# Shaping a minibinder against a GreA/GreB domain protein

The surface covered by this binder was mostly one side of a helix, where aromatic and aliphatic side chains lay among charged and polar ones, with a loop nearby. It belonged to a transcription elongation factor GreA/GreB C-terminal domain-containing protein from the Patescibacteria group.

Target sequence: MDRSAIKDLLDKLQPAVEKARRAAQQAKEAENETSKSAATSWSAAGEREYTHQQAKIASDNLVNLESLLNEVTEAVGQPAPMMVRPVSMVTVMYVDSQKTDTFYFVSKSLYLIGARLISPESPIGQAVEHKSVGEEFEYEVESKKVRGIVKLIE

The starting design was a helical minibinder of 78 residues: GLSPAERKQALAIADELERRAKADGGFNDTVAQNLKLFRKLLSKGKEKYAIMALQPAKEAYTDDPDIRRQLDELAAKA

Folding the sequences together gives this model.
């Protein structure tokens, strides 16, 4: 399948972005409501700080998801890459366990239900970036070396 | 309010969630920001809102019934 894996990612991202937009709007409304209060009680101050920070968190999450949506939308129109680079779906096999692992390689790692996202900033992302099918990679987690082979790039 | 033992429990849960996020080879920025908010609010004595800040991590790092139960118990006491 040509870029069907990336189209699947796009399909997951569209509702996630809509959910993030609603969450950012709701968090902003909660922040606005608590900022109107003149109350100086301990609980009112804690609530205002909480709603302020939640609005910031939701806004940052929305910005990041919108950026990922743009990246994936652009990638859908391009052929599958010959080596691991954003955006691709990568399948690897770990040498010691012989188990396979599949993830989306993207510019910035984010949480998305139903999709494991890996970026060049992570240890495994650094190790697999620019690798072609059949090439070995290794990285270190908690002082243990992990070795694998790139099996598929979509 | 949380007892000193319950504050220690909440901090241990946050440390465990942070370890799990790092071990997965990916990092959820929203969870990282909520863990930072939790520690900030807890240090200020705003325990109800500190525990509320930990709740999004339950969704991100799956259905661990022990962590979920502990967080629910802490929320009821905060």

All structures were modelled, and each gain, loss or tie in binding came from computation rather than measurement. Every candidate was built from and compared with the template, meaning the best design up to that point.

## 1. Thr30 to Val

Replacing Thr30 with Val, in the binder's second helix, was predicted to boost binding. Threonine had touched the target's Ile57 and hydrogen-bonded to its Asn61, while valine simply rested against Asn61. These contacts did not explain the gain, though a methyl group may be easier to bury than a hydroxyl. This candidate became the template.

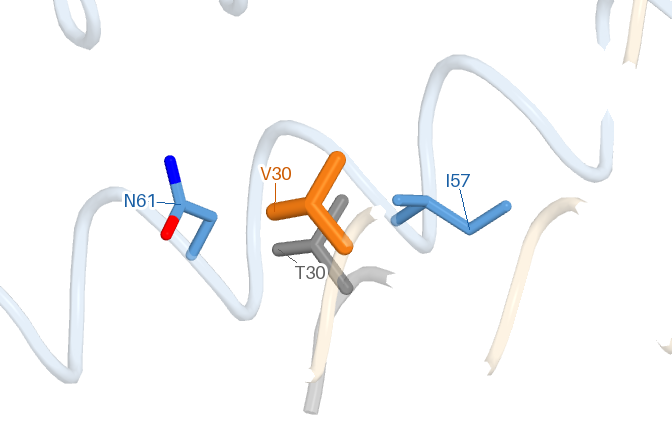
Thr30 to Val near Ile57 and Asn61, with the old side chain in gray, the new one in orange and target residues in blue. Only one of the repeated predictions is pictured each time, with dashes for its possible hydrogen bonds; the description keeps to bonds found in a majority of the models.

## 2. Asn34 to Gly and Leu37 to Glu

With Asn34 changed to Gly and Leu37 to Glu, predicted binding was far weaker, and the binder could not be placed reliably. In the second helix, Asn34 had hydrogen-bonded to the target's Gln54, and Leu37 had lain against its Tyr50 and Gln53. Glycine can loosen a helix and glutamate is costly to bury, so either could have been responsible.

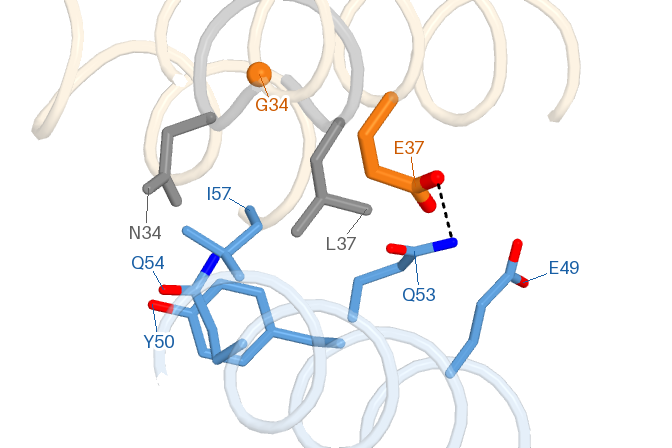
Asn34 to Gly and Leu37 to Glu, with the target's Glu49, Tyr50, Gln53, Gln54 and Ile57.

## 3. Tyr49 to Val and Glu59 to Pro

Changing Tyr49 to Val and Glu59 to Pro, both in the third helix, was predicted to diminish binding greatly. No dependable model of the complex emerged. Tyr49 had covered the target's Gly46, Glu47 and Tyr50, and Glu59 had formed a salt bridge with its Lys19. Valine offers less surface and proline disrupts helices, but their effects could not be separated.

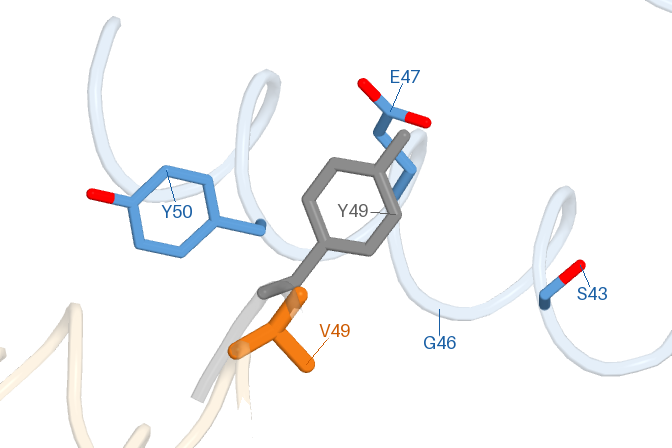
Tyr49 to Val, with the target's Ser43, Gly46, Glu47 and Tyr50.

## 4. Leu41 to Arg

Leu41 to Arg, in the second helix, sharply reduced predicted binding and left the binder's position uncertain. Leucine had leaned against the target's Glu49. An arginine beside a glutamate might look attractive, but this spot probably needed a compact nonpolar side chain more than an opposite charge.

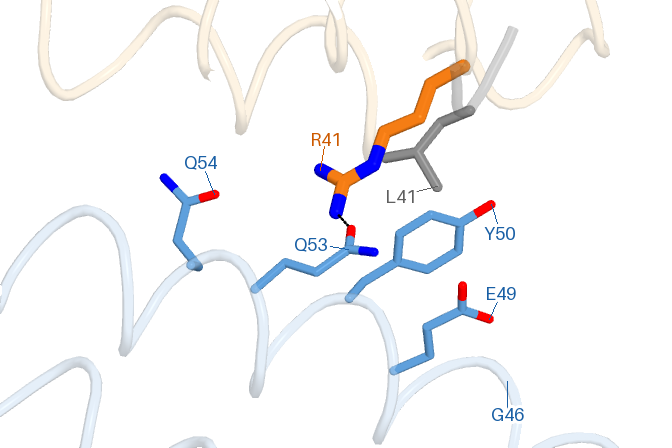
Leu41 to Arg, with the target's Gly46, Glu49, Tyr50, Gln53 and Gln54.

## 5. Tyr49 to Asn

Predicted binding was weaker when the binder's Tyr49 became Asn. Asparagine hydrogen-bonded to the target's Glu47 and still touched Tyr50, but no longer covered Gly46. Glycine leaves an open patch on a helix that a flat ring can fill, and the new bond apparently did not make up for vacating it.

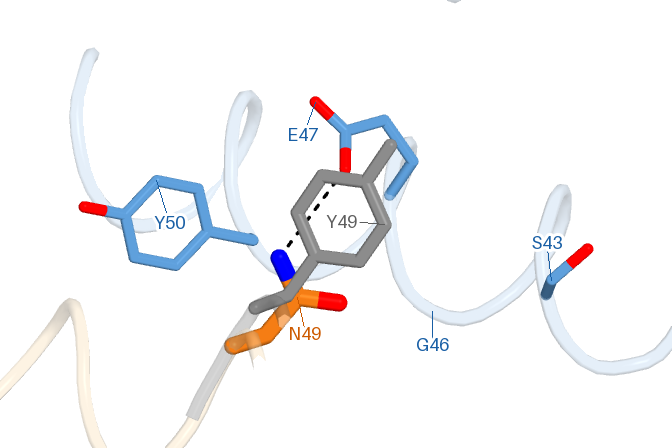
Tyr49 to Asn, with the target's Ser43, Gly46, Glu47 and Tyr50.

## 6. Gln33 to Arg and Lys46 to Tyr

Together, Gln33 to Arg and Lys46 to Tyr improved predicted binding. In the second helix, Arg33 kept glutamine's contact with the target's Ile57 and reached Asp60, forming a salt bridge. In the following loop, Tyr46 gave up lysine's salt bridge to the target's Glu49 but spread over Ala45 as well as Trp42 and Gly46, a surface plausibly suited to a ring. The binder's Leu37 slipped off Tyr50. Either replacement could have driven the gain, and both entered the template.

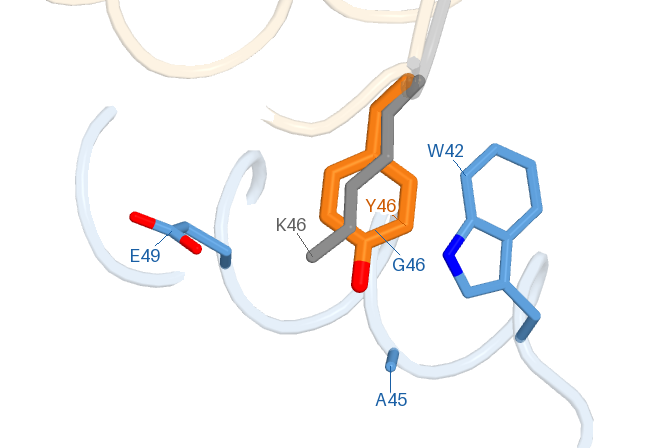
Lys46 to Tyr, with the target's Trp42, Ala45, Gly46 and Glu49.

## 7. Pro56 to Asp

Pro56 to Asp, in the third helix, made predicted binding much stronger. Proline had made no lasting contact, whereas aspartate hydrogen-bonded to the target's Tyr50 and Gln54. Removing proline may also have relaxed the helix.

Farther away, the binder's Arg19 formed a salt bridge with the target's Glu142, and the backbone of its Gly25 bonded to Ser109. Its Asn28 eased away from the target's Tyr111, and Arg33 kept its salt bridge to Asp60 with less packing. The binder seemed to have settled differently, and Asp56 was carried forward.

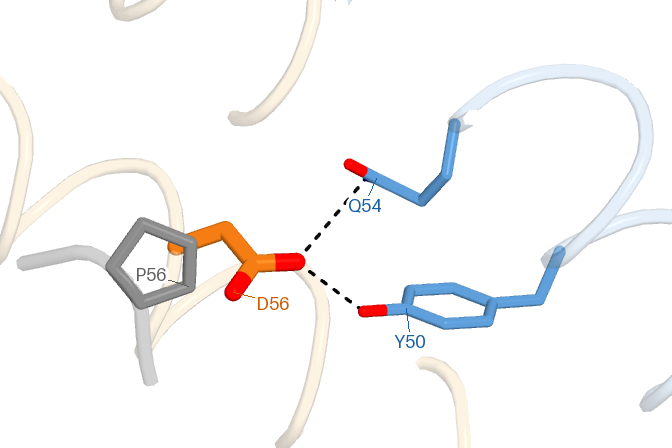
Pro56 to Asp, with the target's Tyr50 and Gln54.

## 8. Asn28 to Lys and Arg33 to Lys

Lysines in place of Asn28 and Arg33 were predicted to diminish binding severely. Lys33 preserved arginine's contacts with the target's Ile57 and Asp60. Asn28, in the binder's first loop, had grazed the target's Ser109, Leu110 and Tyr111, but Lys28 found no stable partner. The Arg19 and Gly25 links vanished, although the binder's Phe27 met Leu110 and its Lys44 pressed closer to Glu49. This pattern hinted at a disturbed loop without isolating either replacement.

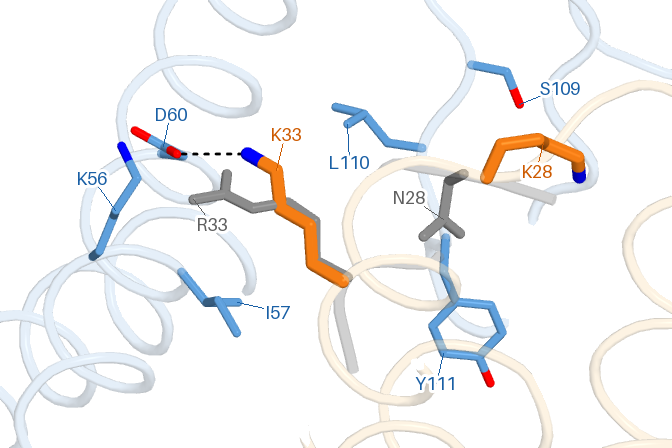
Asn28 to Lys and Arg33 to Lys, with the target's Lys56, Ile57, Asp60, Ser109, Leu110 and Tyr111.

## 9. Arg33 to Phe

Swapping the binder's Arg33 for Phe left predicted binding essentially unchanged. The ring kept the contact with the target's Ile57 but could form no salt bridge to Asp60, suggesting that the charge pair was dispensable. The template retained arginine.

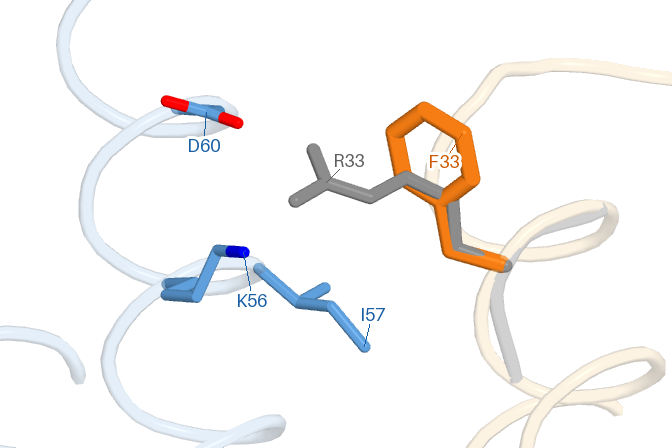
Arg33 to Phe, with the target's Lys56, Ile57 and Asp60.

## 10. Leu37 to Glu and Tyr49 to Trp

Predicted binding was reduced by Leu37 to Glu combined with Tyr49 to Trp. Tryptophan covered the same target residues as tyrosine: Gly46, Glu47 and Tyr50. Glu37 kept Gln53 but lost leucine's contact with Tyr50 and brought a negative charge near the target's Glu49, against which the binder's Lys40 no longer nestled. Repulsion was a plausible cause, though the larger ring was never tested alone.

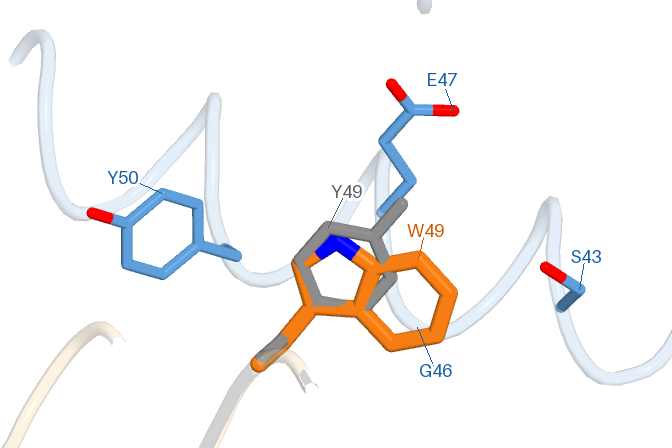
Tyr49 to Trp, with the target's Ser43, Gly46, Glu47 and Tyr50.

## 11. Tyr61 to Phe

Tyr61 to Phe, in the third helix, gave far weaker predicted binding. Both rings only brushed the target's Tyr111, so direct contacts did not account for the loss. The binder's Asp24 gained a salt bridge to the target's Arg116, while Gly25 lost its bond to Ser109. Perhaps the tyrosine hydroxyl had helped position the binder's loop.

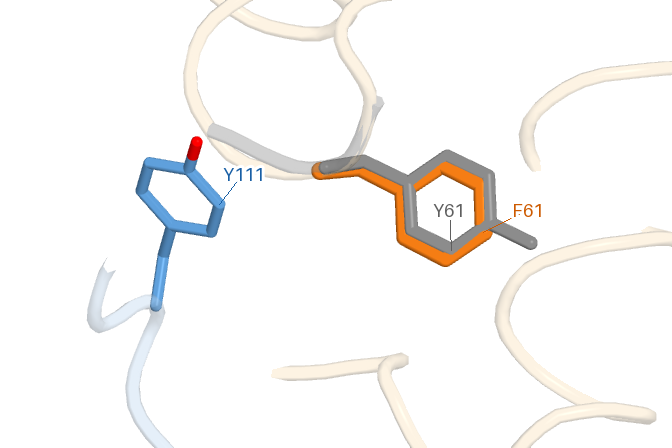
Tyr61 to Phe, with the target's Tyr111.

## 12. Arg19 to His and Asn28 to Gln

When Arg19 became His and Asn28 became Gln, predicted binding fell steeply. Histidine, shorter and usually neutral, lost arginine's salt bridge from the first helix to the target's Glu142. Gln28 skimmed only Tyr111, where asparagine had also approached Ser109 and Leu110. The binder's Gly25 released Ser109, and Val30 lost the contact with Ile57 that it made in the template. Either replacement could have contributed.

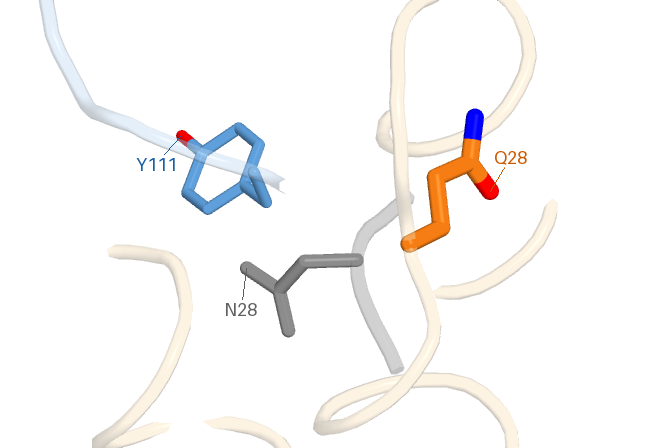
Asn28 to Gln near the target's Tyr111, with the old binder superimposed on the new pose.

## 13. Asn28 to Met

On its own, Asn28 to Met was predicted to diminish binding greatly. Methionine sat more firmly against the target's Tyr111 than asparagine had, yet the binder's links from Arg19 to Glu142 and from Gly25 to Ser109 disappeared. Every candidate with a longer side chain here had lost them, suggesting that asparagine helped the loop adopt a favorable shape.

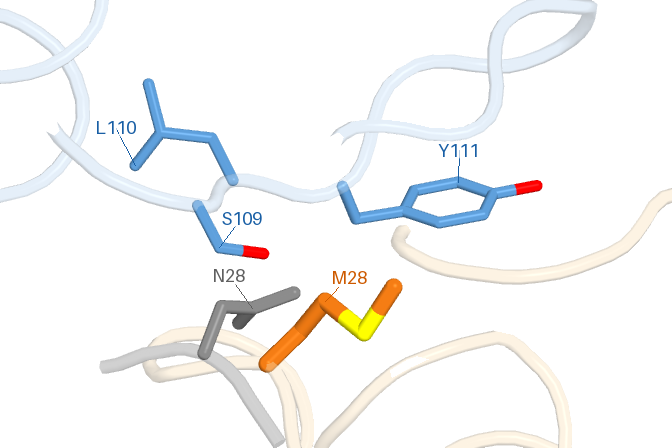
Asn28 to Met, with the target's Ser109, Leu110 and Tyr111.

## 14. Arg33 to Gln

Returning the binder's Arg33 to Gln kept predicted binding about level. Like phenylalanine, glutamine touched the target's Ile57 without a salt bridge to Asp60. This pointed to Tyr46 as the likelier source of candidate 6's gain, although the template had changed since then. Arg33 stayed.

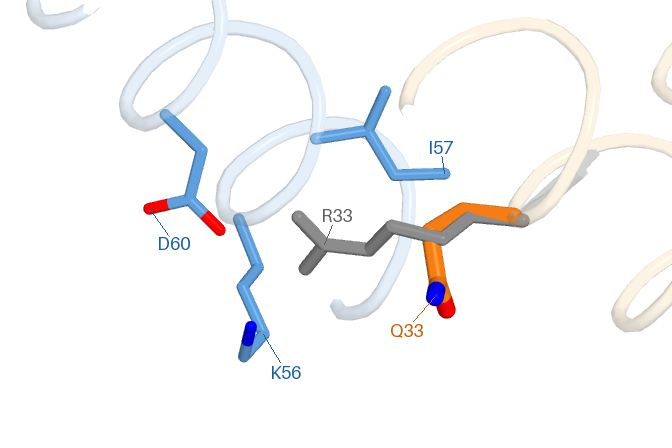
Arg33 to Gln, with the target's Lys56, Ile57 and Asp60.

## 15. Asp56 to His and Ala60 to Ile

Asp56 to His with Ala60 to Ile, both in the third helix, reduced predicted binding heavily. His56 still hydrogen-bonded to the target's Gln54 but missed Tyr50, and Ile60 lost alanine's faint touch on Tyr111. The Arg19 and Gly25 links broke, and the binder's Arg33 came near the target's like-charged Lys56. Either bulkier side chain might have shifted the binder.

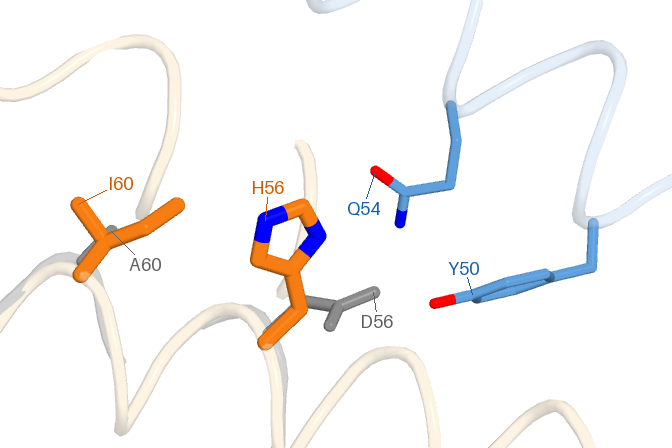
Asp56 to His and Ala60 to Ile, with the target's Tyr50 and Gln54 and the old binder overlaid on the new pose.

## 16. Asp24 to Glu and Val30 to Ile

Asp24 to Glu plus Val30 to Ile weakened predicted binding. In the first helix, Glu24 preserved the backbone hydrogen bond to the target's Arg116. Ile30 added Asp60 to valine's partners, Ile57 and Asn61, and the binder's Asn34 also met Ile57. The contacts offered no clear explanation, and neither replacement could be singled out.

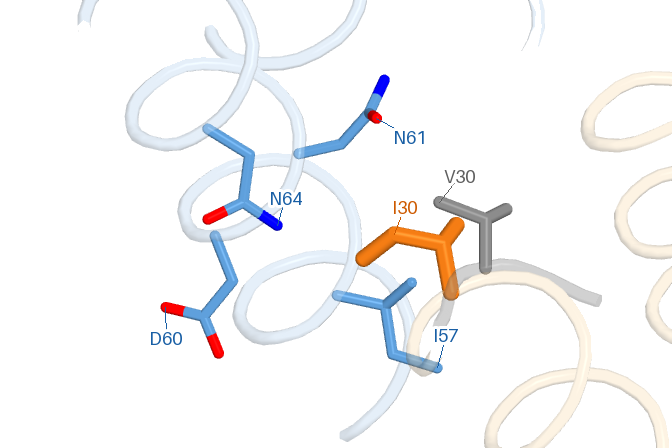
Val30 to Ile, with the target's Ile57, Asp60, Asn61 and Asn64.

## 17. Asp24 to Ala

Predicted binding was much weaker with Ala replacing the binder's Asp24. The backbone bond to the target's Arg116 faded to a glancing contact. The binder's Asn28 moved onto Tyr111, and the Arg19 and Gly25 links were lost. Alanine has the same backbone groups, so the aspartate side chain had probably helped hold them in place.

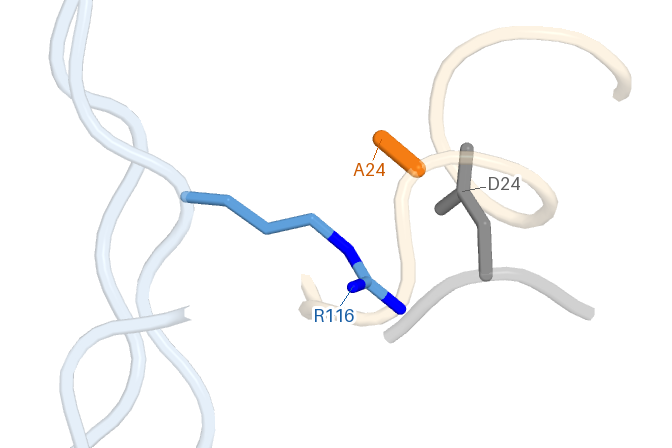
Asp24 to Ala, with the target's Arg116.

## 18. Asp24 to Tyr

Changing the binder's Asp24 to Tyr was predicted to diminish binding by a wide margin. The ring lay against the target's Tyr111 and Arg116 and hydrogen-bonded to the backbone of Ala115, in place of the old backbone bond to Arg116. The binder's Phe27 took over from Gly25 in bonding to Ser109, Asn28 settled on Tyr111, and Arg19 left Glu142. The new contacts apparently came at the cost of a more favorable arrangement.

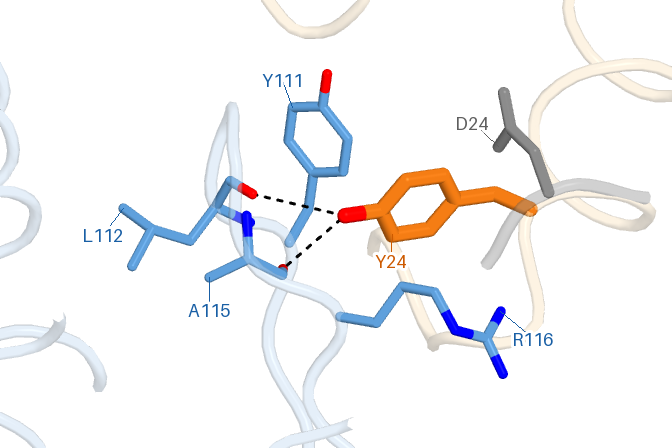
Asp24 to Tyr, with the target's Tyr111, Leu112, Ala115 and Arg116 and the old binder superimposed on the new pose.

## What this target wants from a binder

Candidate 7 was the best design overall, carrying Thr30 to Val, Gln33 to Arg, Lys46 to Tyr and Pro56 to Asp. Its interface was modelled with confidence, and its predicted binding was far stronger than that of the starting design.

Final sequence: GLSPAERKQALAIADELERRAKADGGFNDVVARNLKLFRKLLSKGYEKYAIMALQDAKEAYTDDPDIRRQLDELAAKA

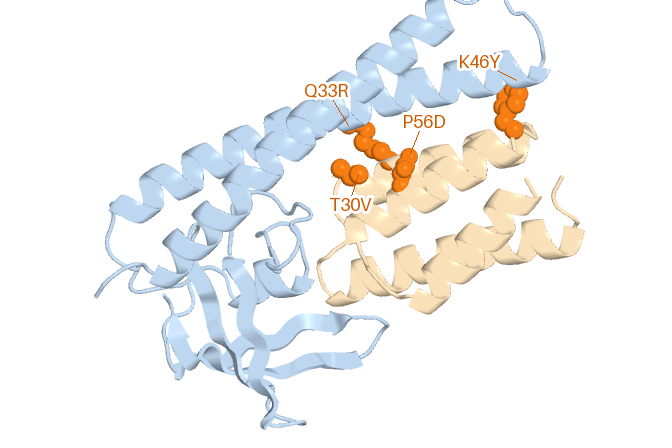
The final complex, with the target in pale blue, the binder in pale orange and side chains that differ from the start as orange spheres.

Along the target's helix, the predictions favored surrounding Tyr50 with the binder's nonpolar Leu37, Leu41, Met52 and Ala53, with Asp56 hydrogen-bonding to Tyr50 and Gln54. The binder's Tyr49, and probably Tyr46, suited the flat patch around the target's Gly46, and Val30 suited Ile57 and Asn61. Asn34 also bonded to Gln54, while Lys40 and Lys44 paired with Glu49, though none of these was tested alone. Binder position 33 accepted charged, polar or aromatic side chains touching Ile57.

Beyond that helix, the predictions favored keeping the binder's Arg19 against Glu142 and its backbone at Asp24 and Gly25 bonded to Arg116 and Ser109. That arrangement seemed to depend on Asp24, Asn28 and Tyr61, despite their modest direct contacts.

They disfavored proline at binder position 56, arginine at 41, a small side chain at 49 and probably an acid at 37. They also argued against chasing the target's Tyr111 with larger side chains at 24 or 28, where extra contact came with much weaker predicted binding.